# Nanobody swaps against a DUF3224 domain-containing protein

Target, a DUF3224 domain-containing protein from Gammaproteobacteria: MKASGTFDINLDPQNDAFAPVGRIIIDKTYLGDLSGSGIGQMISKRTPDGHAAYAAIEEFNGELNGKSGGFTLLHQGLMSADSQQLHIQIIEGSGHGDLVGISGTLDIIQSEQSHSYQLHFELSED

Starting nanobody, numbered sequentially along its chain: EVQLVESGGGLVQPGGSLRLSCAASGRTFNPNDMGWFRQAPGKGRELVASIIIRDGDTYYPDSVEGRFTISRDNAKRMVYLQMNSLRAEDTAVYYCAAGLFGANSRFYYYWGQGTQVTVSS

Predicted starting complex, target first:
Amino acid sequence: MKASGTFDINLDPQNDAFAPVGRIIIDKTYLGDLSGSGIGQMISKRTPDGHAAYAAIEEFNGELNGKSGGFTLLHQGLMSADSQQLHIQIIEGSGHGDLVGISGTLDIIQSEQSHSYQLHFELSED
Amino acid sequence: EVQLVESGGGLVQPGGSLRLSCAASGRTFNPNDMGWFRQAPGKGRELVASIIIRDGDTYYPDSVEGRFTISRDNAKRMVYLQMNSLRAEDTAVYYCAAGLFGANSRFYYYWGQGTQVTVSS
């Protein structure tokens, strides 16, 4: 099954005096087939050559195609100037409300004018 | 809310210099990545400099290395781009951006409105 739409994002950088990498609180607003909020924490590092990585845990709460509930996303990203490997997946067992049993992956599609997503998901029936 | 405002663009002769400034409001400077991108007519946005605010580490693509310098003033919430030895090919709208990292514009989530730089004789 597919769900699509756009999101807005606010980044709230944190000052962790003894941490070697930057930590950022993420606050997303999802529009479209997902409707609700994504609140998360991200850590990231960039090398002098312009390679970079990030990891994040994001909590979605809202609606998916009118079904109320939420789930947790795990982000893993590796990037350079001309390449990226981005993997965002629903943590199995994290679904709640009407979304119990959800699994899947999220793709982020960037254009110059917007940030879009596609969620590829399944709902197990129990 | 984060806002980024660029200034310092203008018309300059080849070989000349300009200094762009980016004023940030909100929470953008504390452990965030910032960069300067440029967009020439009919082209995509290209990174020309980035800096990790926490560490001060910088990155430049080959096209501007040795000519452009990014710097910061965290007390003033400012990021600067010093552009030297300017060429006609540097003509573009220059954007200040804040986000995650690297040369990939996909992960820069805050953008200014842009400032025009024109290099012509």

Every structure and effect reported here rests on computed predictions, not measurements.

## Candidate 1

Problem: Tyr59Lys/Phe107Tyr adds a positive charge to the binder's CDR2 and a hydroxyl to CDR3. The parent, meaning the best design so far, is the starting nanobody, which has no reliable pose to show contacts. Is this variant predicted to lose affinity?

Solution: Yes, predicted affinity is lost, and the parent stays. The variant cannot be placed reliably either, so contacts offer no explanation.

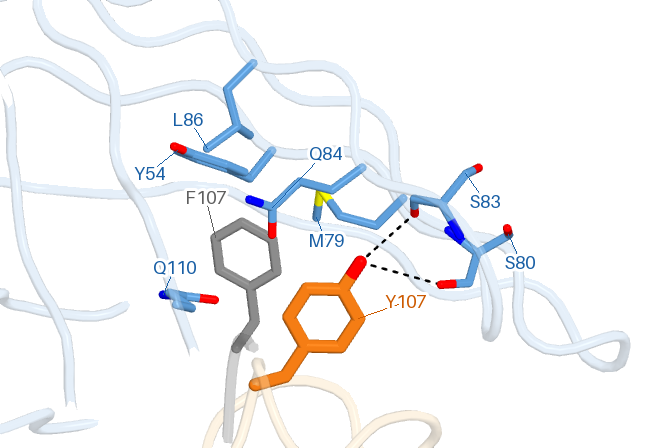
Phe107Tyr near target Tyr54, Met79 and Leu86, with the old side chain gray, the new one orange and target residues blue. Dashes in these pictures mark polar contacts in a single prediction; the discussion ignores those that don't recur across predictions.

## Candidate 2

Problem: Ile52Tyr/Leu100Tyr trades aliphatic side chains in CDR2 and CDR3, their partners unknown, for aromatic rings. Does it show enhanced predicted affinity over the parent?

Solution: No, comparable. The pose remains uncertain, and neither swap is kept.

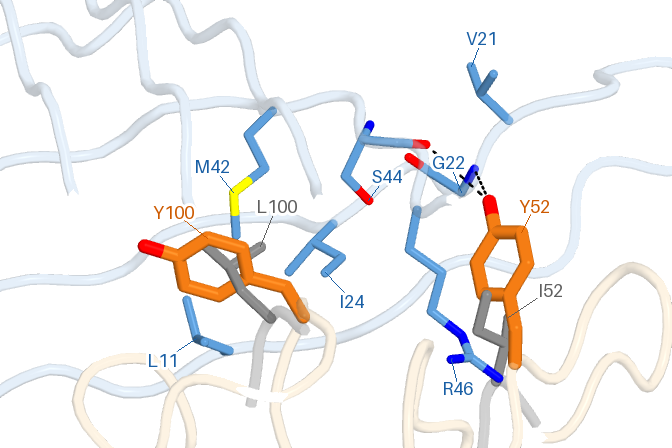
Ile52Tyr/Leu100Tyr with target Leu11, Ile24, Met42 and Arg46.

## Candidate 3

Problem: Arg54Tyr/Leu100Arg removes a positive charge from CDR2 and adds one to CDR3 of the same unplaced parent. Would you expect a stronger or weaker binder?

Solution: Weaker, by prediction, so both swaps are dropped. Without a dependable pose, the cause stays open.

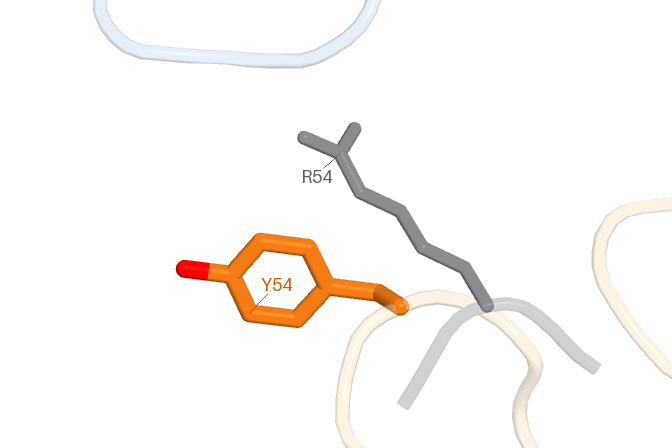
Arg54Tyr, with the old binder laid onto the new pose and no target residue close enough to draw.

## Candidate 4

Problem: Arg106Asp reverses a CDR3 charge whose surroundings are uncertain. Does the variant lose predicted affinity?

Solution: No, predicted affinity is roughly preserved. The reversal alone does not settle the pose, and the parent stays.

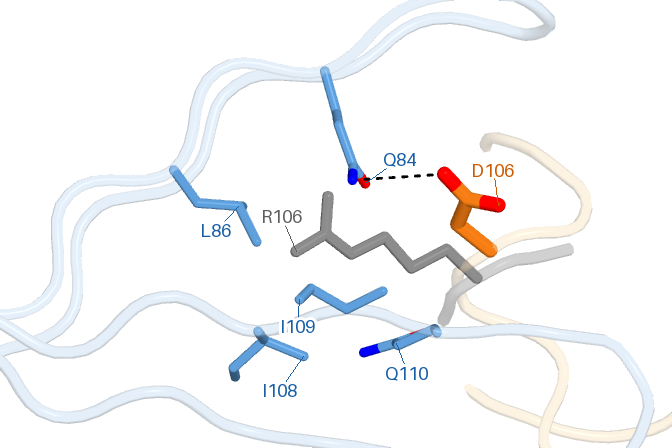
Arg106Asp with target Gln84, Leu86 and Gln110.

## Candidate 5

Problem: Arg106Ala/Tyr109Ala trims two large CDR3 side chains, with no established partners, to methyl groups. Is modelled affinity enhanced over the parent?

Solution: No, diminished, and the swaps are discarded. Useful side-chain surface may be gone, but no trustworthy pose shows where.

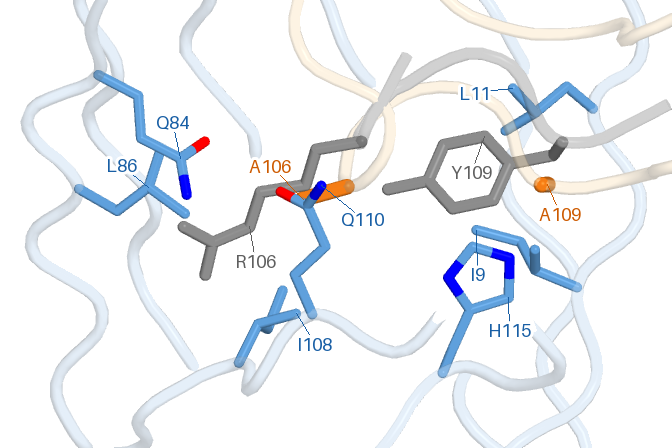
Arg106Ala/Tyr109Ala with target Ile9, Leu11, Gln110 and His115.

## Candidate 6

Problem: Ala103Val/Arg106Asp combines a larger, branched hydrophobic residue in CDR3 with the charge reversal. Neither old residue has known contacts. Would you predict a stronger or weaker binder?

Solution: Far stronger in the prediction, and this becomes the parent. A well-defined pose appears, with binder Val103 nestled against target Arg46, Gly50, Ala52, Met79 and Ser80. Binder Asp106 hydrogen-bonds to target Gln84 and meets target Gln110 through packing and a backbone hydrogen bond. Since Arg106Asp alone changes little, valine makes the difference, at least alongside aspartate. It probably fills a hollow that alanine leaves open.

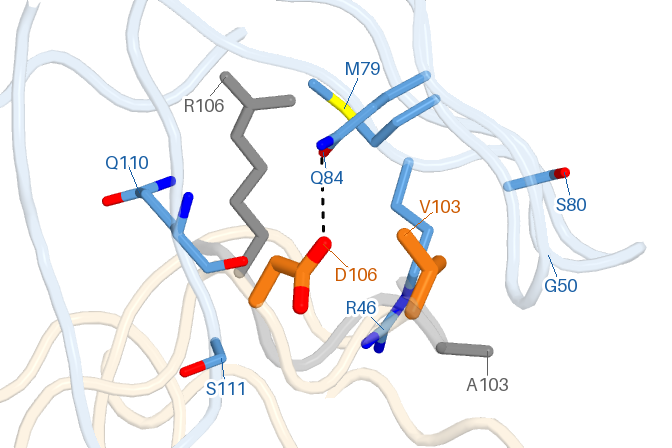
Ala103Val/Arg106Asp with target Arg46, Met79, Gln84 and Gln110.

## Candidate 7

Problem: Arg54Asn/Val103His replaces the binder's Arg54, which grazes target Gln14, Asn15, Val21 and Gly22, and its Val103, seated by target Arg46 and Met79. Is the variant predicted to lose affinity?

Solution: Yes, the predicted loss is large, and the parent stays. The pose becomes unreliable. Histidine may be too bulky and polar for the valine site, though the two swaps are not tested separately.

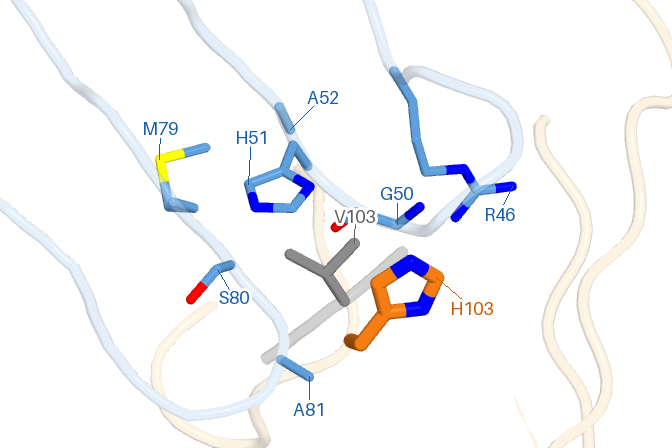
Val103His with target Arg46, Gly50, Ala52 and Met79.

## Candidate 8

Problem: Tyr110Trp enlarges a CDR3 aromatic residue that hydrogen-bonds to the backbone of target Ile9. Does it show enhanced computed affinity over the parent?

Solution: Yes, enhanced, and the swap is carried forward. Binder Trp110 gives up that bond and rests against target Leu11. Elsewhere, binder Asn104 gains a hydrogen bond to the target's Ser83 backbone, while binder Tyr109 stops packing against target Gln110. Covering leucine with a broad indole ring plausibly outweighs the lost bond.

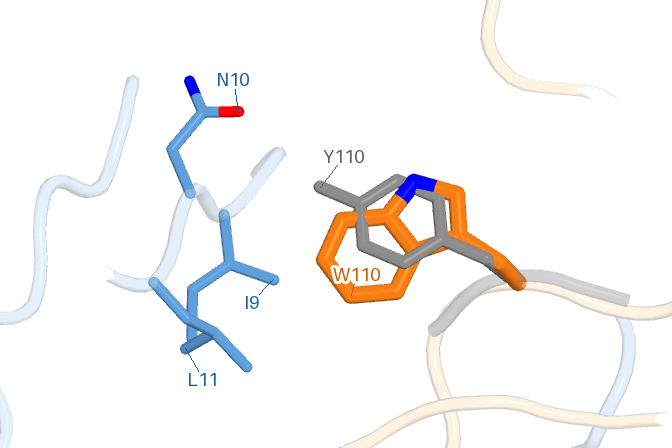
Tyr110Trp with target Ile9, Asn10 and Leu11.

## Candidate 9

Problem: Pro31Tyr replaces a CDR1 proline that only brushes target Leu11 and Pro13. Would you expect a stronger or weaker binder?

Solution: Weaker, as modelled, so proline stays. The tyrosine merely skims target Pro13. Binder Asn104, Tyr109 and Trp110 gain packing against target Ala81, Gln110 and Ile9 respectively, but the bond to the target's Ser83 backbone disappears. These mixed changes do not clearly explain the decline; proline's rigidity may help shape the loop.

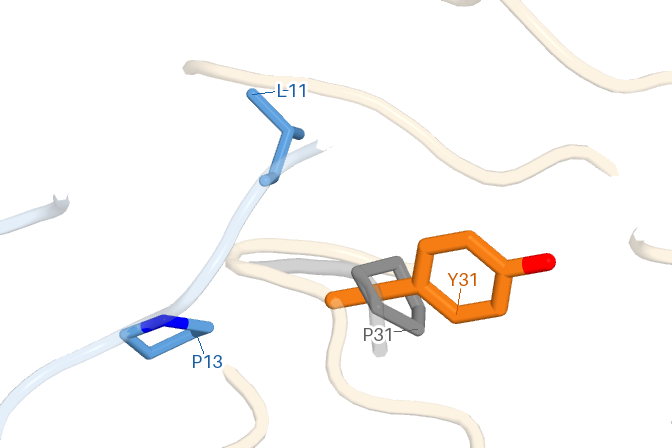
Pro31Tyr with target Leu11 and Pro13.

## Candidate 10

Problem: Asp33Glu lengthens a CDR1 acid that forms a salt bridge with target Arg46. Does the variant lose predicted affinity?

Solution: Yes, predicted affinity is lost, and the swap is dropped. The salt bridge survives, and packing grows between binder Leu100 and target Ile24 and Ile26, and between binder Phe101 and target Ala52. However, binder Ser50 and Gly102 lose their hydrogen bonds to target Arg46, and binder Tyr59 leaves target Asp49. The longer acid probably disturbs the network around that arginine.

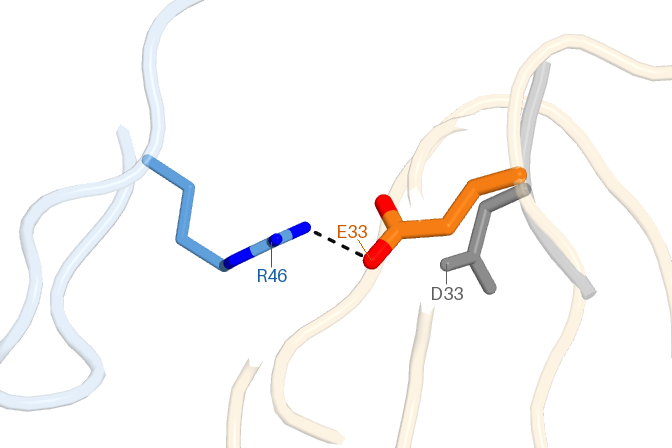
Asp33Glu with target Arg46.

## Candidate 11

Problem: Arg54His/Asp57Ser alters CDR2. Binder Arg54 lightly contacts target Gln14, Val21 and Gly22, while binder Asp57 makes a salt bridge and a backbone hydrogen bond with target Arg46. Is predicted affinity enhanced over the parent?

Solution: Yes, enhanced, making this the parent. Binder His54 hydrogen-bonds to the backbone of target Ala19 and Val21 and lies against Val21 and Gly22. Binder Ser57 keeps the backbone bond, but target Arg46 loses its salt bridges to binder positions 57 and 33.

Packing shifts too: binder Asn32 moves from target Ile24 to Leu11, binder Ile53 replaces Asn30 against target Pro13, and binder Asn104 reaches target Ala81. The compact histidine's fit against the target backbone may outweigh the lost charge pairs, although neither swap can be credited alone.

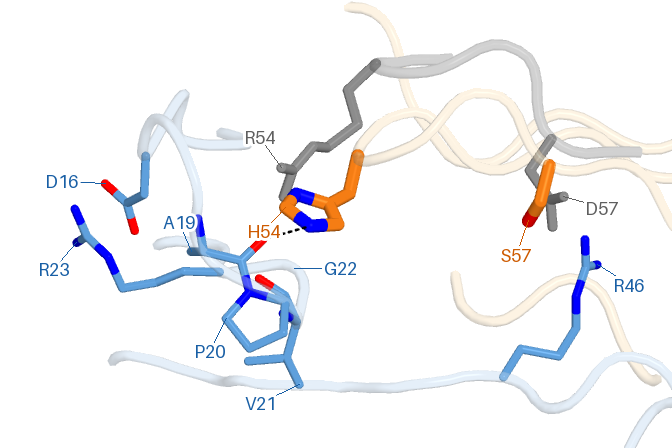
Arg54His/Asp57Ser with target Ala19, Val21, Gly22 and Arg46.

## Candidate 12

Problem: Tyr108Thr shrinks a CDR3 residue that makes only glancing contact with target His115. Would you predict a stronger or weaker binder?

Solution: Far weaker by prediction, so the parent stays. The variant has no dependable pose. So slight a contact cannot explain this; the ring may instead support the shape of CDR3.

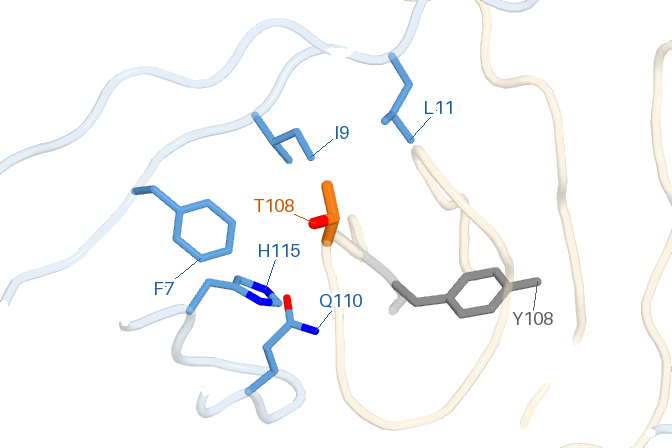
Tyr108Thr laid onto the parent's pose, with target Phe7, Ile9 and His115.

## Candidate 13

Problem: Asn104Tyr/Trp110Tyr changes CDR3. Binder Asn104 hydrogen-bonds to the target's Ser80 backbone and touches its Ala81, while binder Trp110 covers target Leu11. Is the variant expected to lose affinity?

Solution: Yes, predicted affinity falls sharply, and neither swap is kept. The pose turns uncertain. Earlier parents hold a clear pose with Tyr110, so suspicion falls on the bulky ring at binder position 104, though giving up tryptophan probably costs something too.

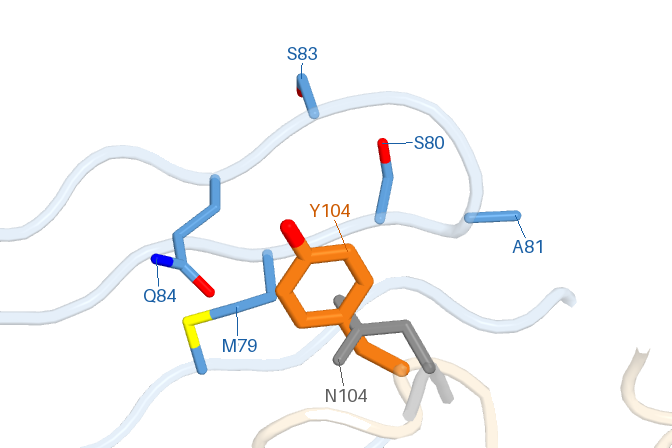
Asn104Tyr with target Ser80, Ala81 and Ser83.

## Candidate 14

Problem: Asp106Gln/Tyr109Ala removes a charge and a ring from CDR3. Both old residues hydrogen-bond to target Gln110, and the tyrosine also leans on target Ile9, Leu11 and His115. Does the variant show enhanced modelled affinity?

Solution: No, greatly diminished, and the parent stays. No reliable pose remains. Losing the ring's packing is a plausible cause, consistent with candidate 5, but Tyr109Ala has a companion swap in both cases.

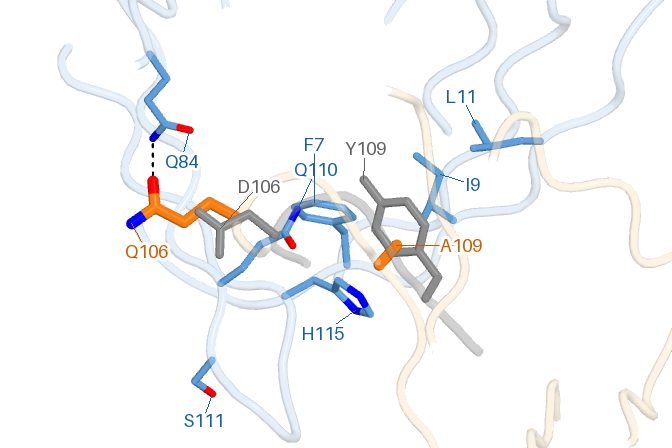
Asp106Gln/Tyr109Ala with target Ile9, Leu11, Gln110 and His115.

## Candidate 15

Problem: Ile52Lys puts a positive charge in CDR2, where isoleucine sits against target Arg46. Would you expect a stronger or weaker binder?

Solution: Far weaker, as computed, and the swap is discarded. The binder can no longer be placed with confidence. Lysine probably repels the arginine while removing a hydrophobic support.

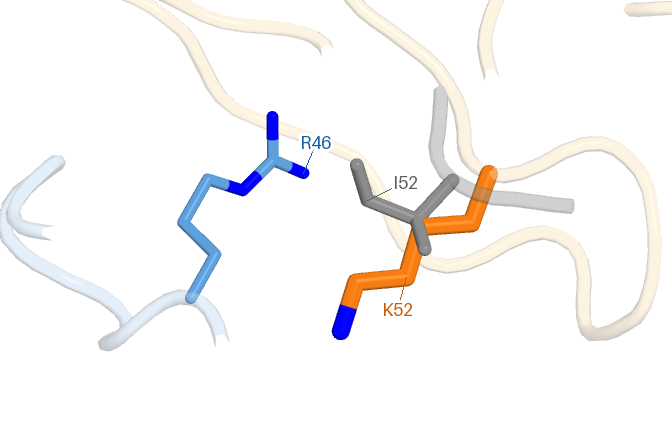
Ile52Lys laid onto the parent's pose, with target Arg46.

## The final design and what the target wants

Candidate 11 is the best overall. It carries Arg54His/Asp57Ser/Ala103Val/Arg106Asp/Tyr110Trp and is predicted to bind far better than the starting nanobody.

Final sequence: EVQLVESGGGLVQPGGSLRLSCAASGRTFNPNDMGWFRQAPGKGRELVASIIIHDGSTYYPDSVEGRFTISRDNAKRMVYLQMNSLRAEDTAVYYCAAGLFGVNSDFYYWWGQGTQVTVSS

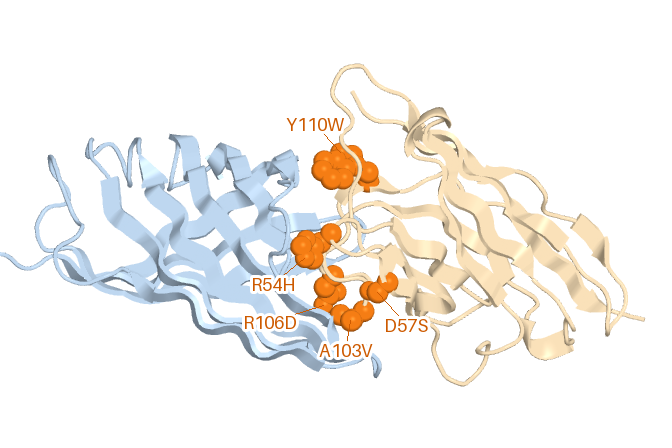
The final complex, with the target pale blue, the binder pale orange and side chains that differ from the start as orange spheres.

The predictions favor a CDR3 that lays hydrophobic side chains across the target's strands. Binder position 103 suits a compact, branched valine beside target Arg46 and Met79. Binder Leu100, Phe101 and Phe107 together cover target Met42, Tyr54, Met79 and Leu86, while the binder's aromatic Tyr109 and Trp110 meet target Leu11. Small polar residues at binder positions 104 to 106 supply hydrogen bonds to target Ser80, Glu112 and Gln110.

Around target Arg46, the predictions favor neutral partners: packing from binder Ile52 and Tyr59, and hydrogen bonds from binder Ser50, Ser57 and Gly102. Salt bridges there appear dispensable. Binder His54, introduced together with Ser57, adds bonds to the backbone of a target loop.

In the binder, the predictions argue against lysine at 52, a longer acid at 33, tyrosine for Pro31 and threonine for Tyr108, even though those last two positions hardly touch the target. On the less certain evidence of paired swaps, they also disfavor bulky rings at 103 or 104 and removal of the ring at 109.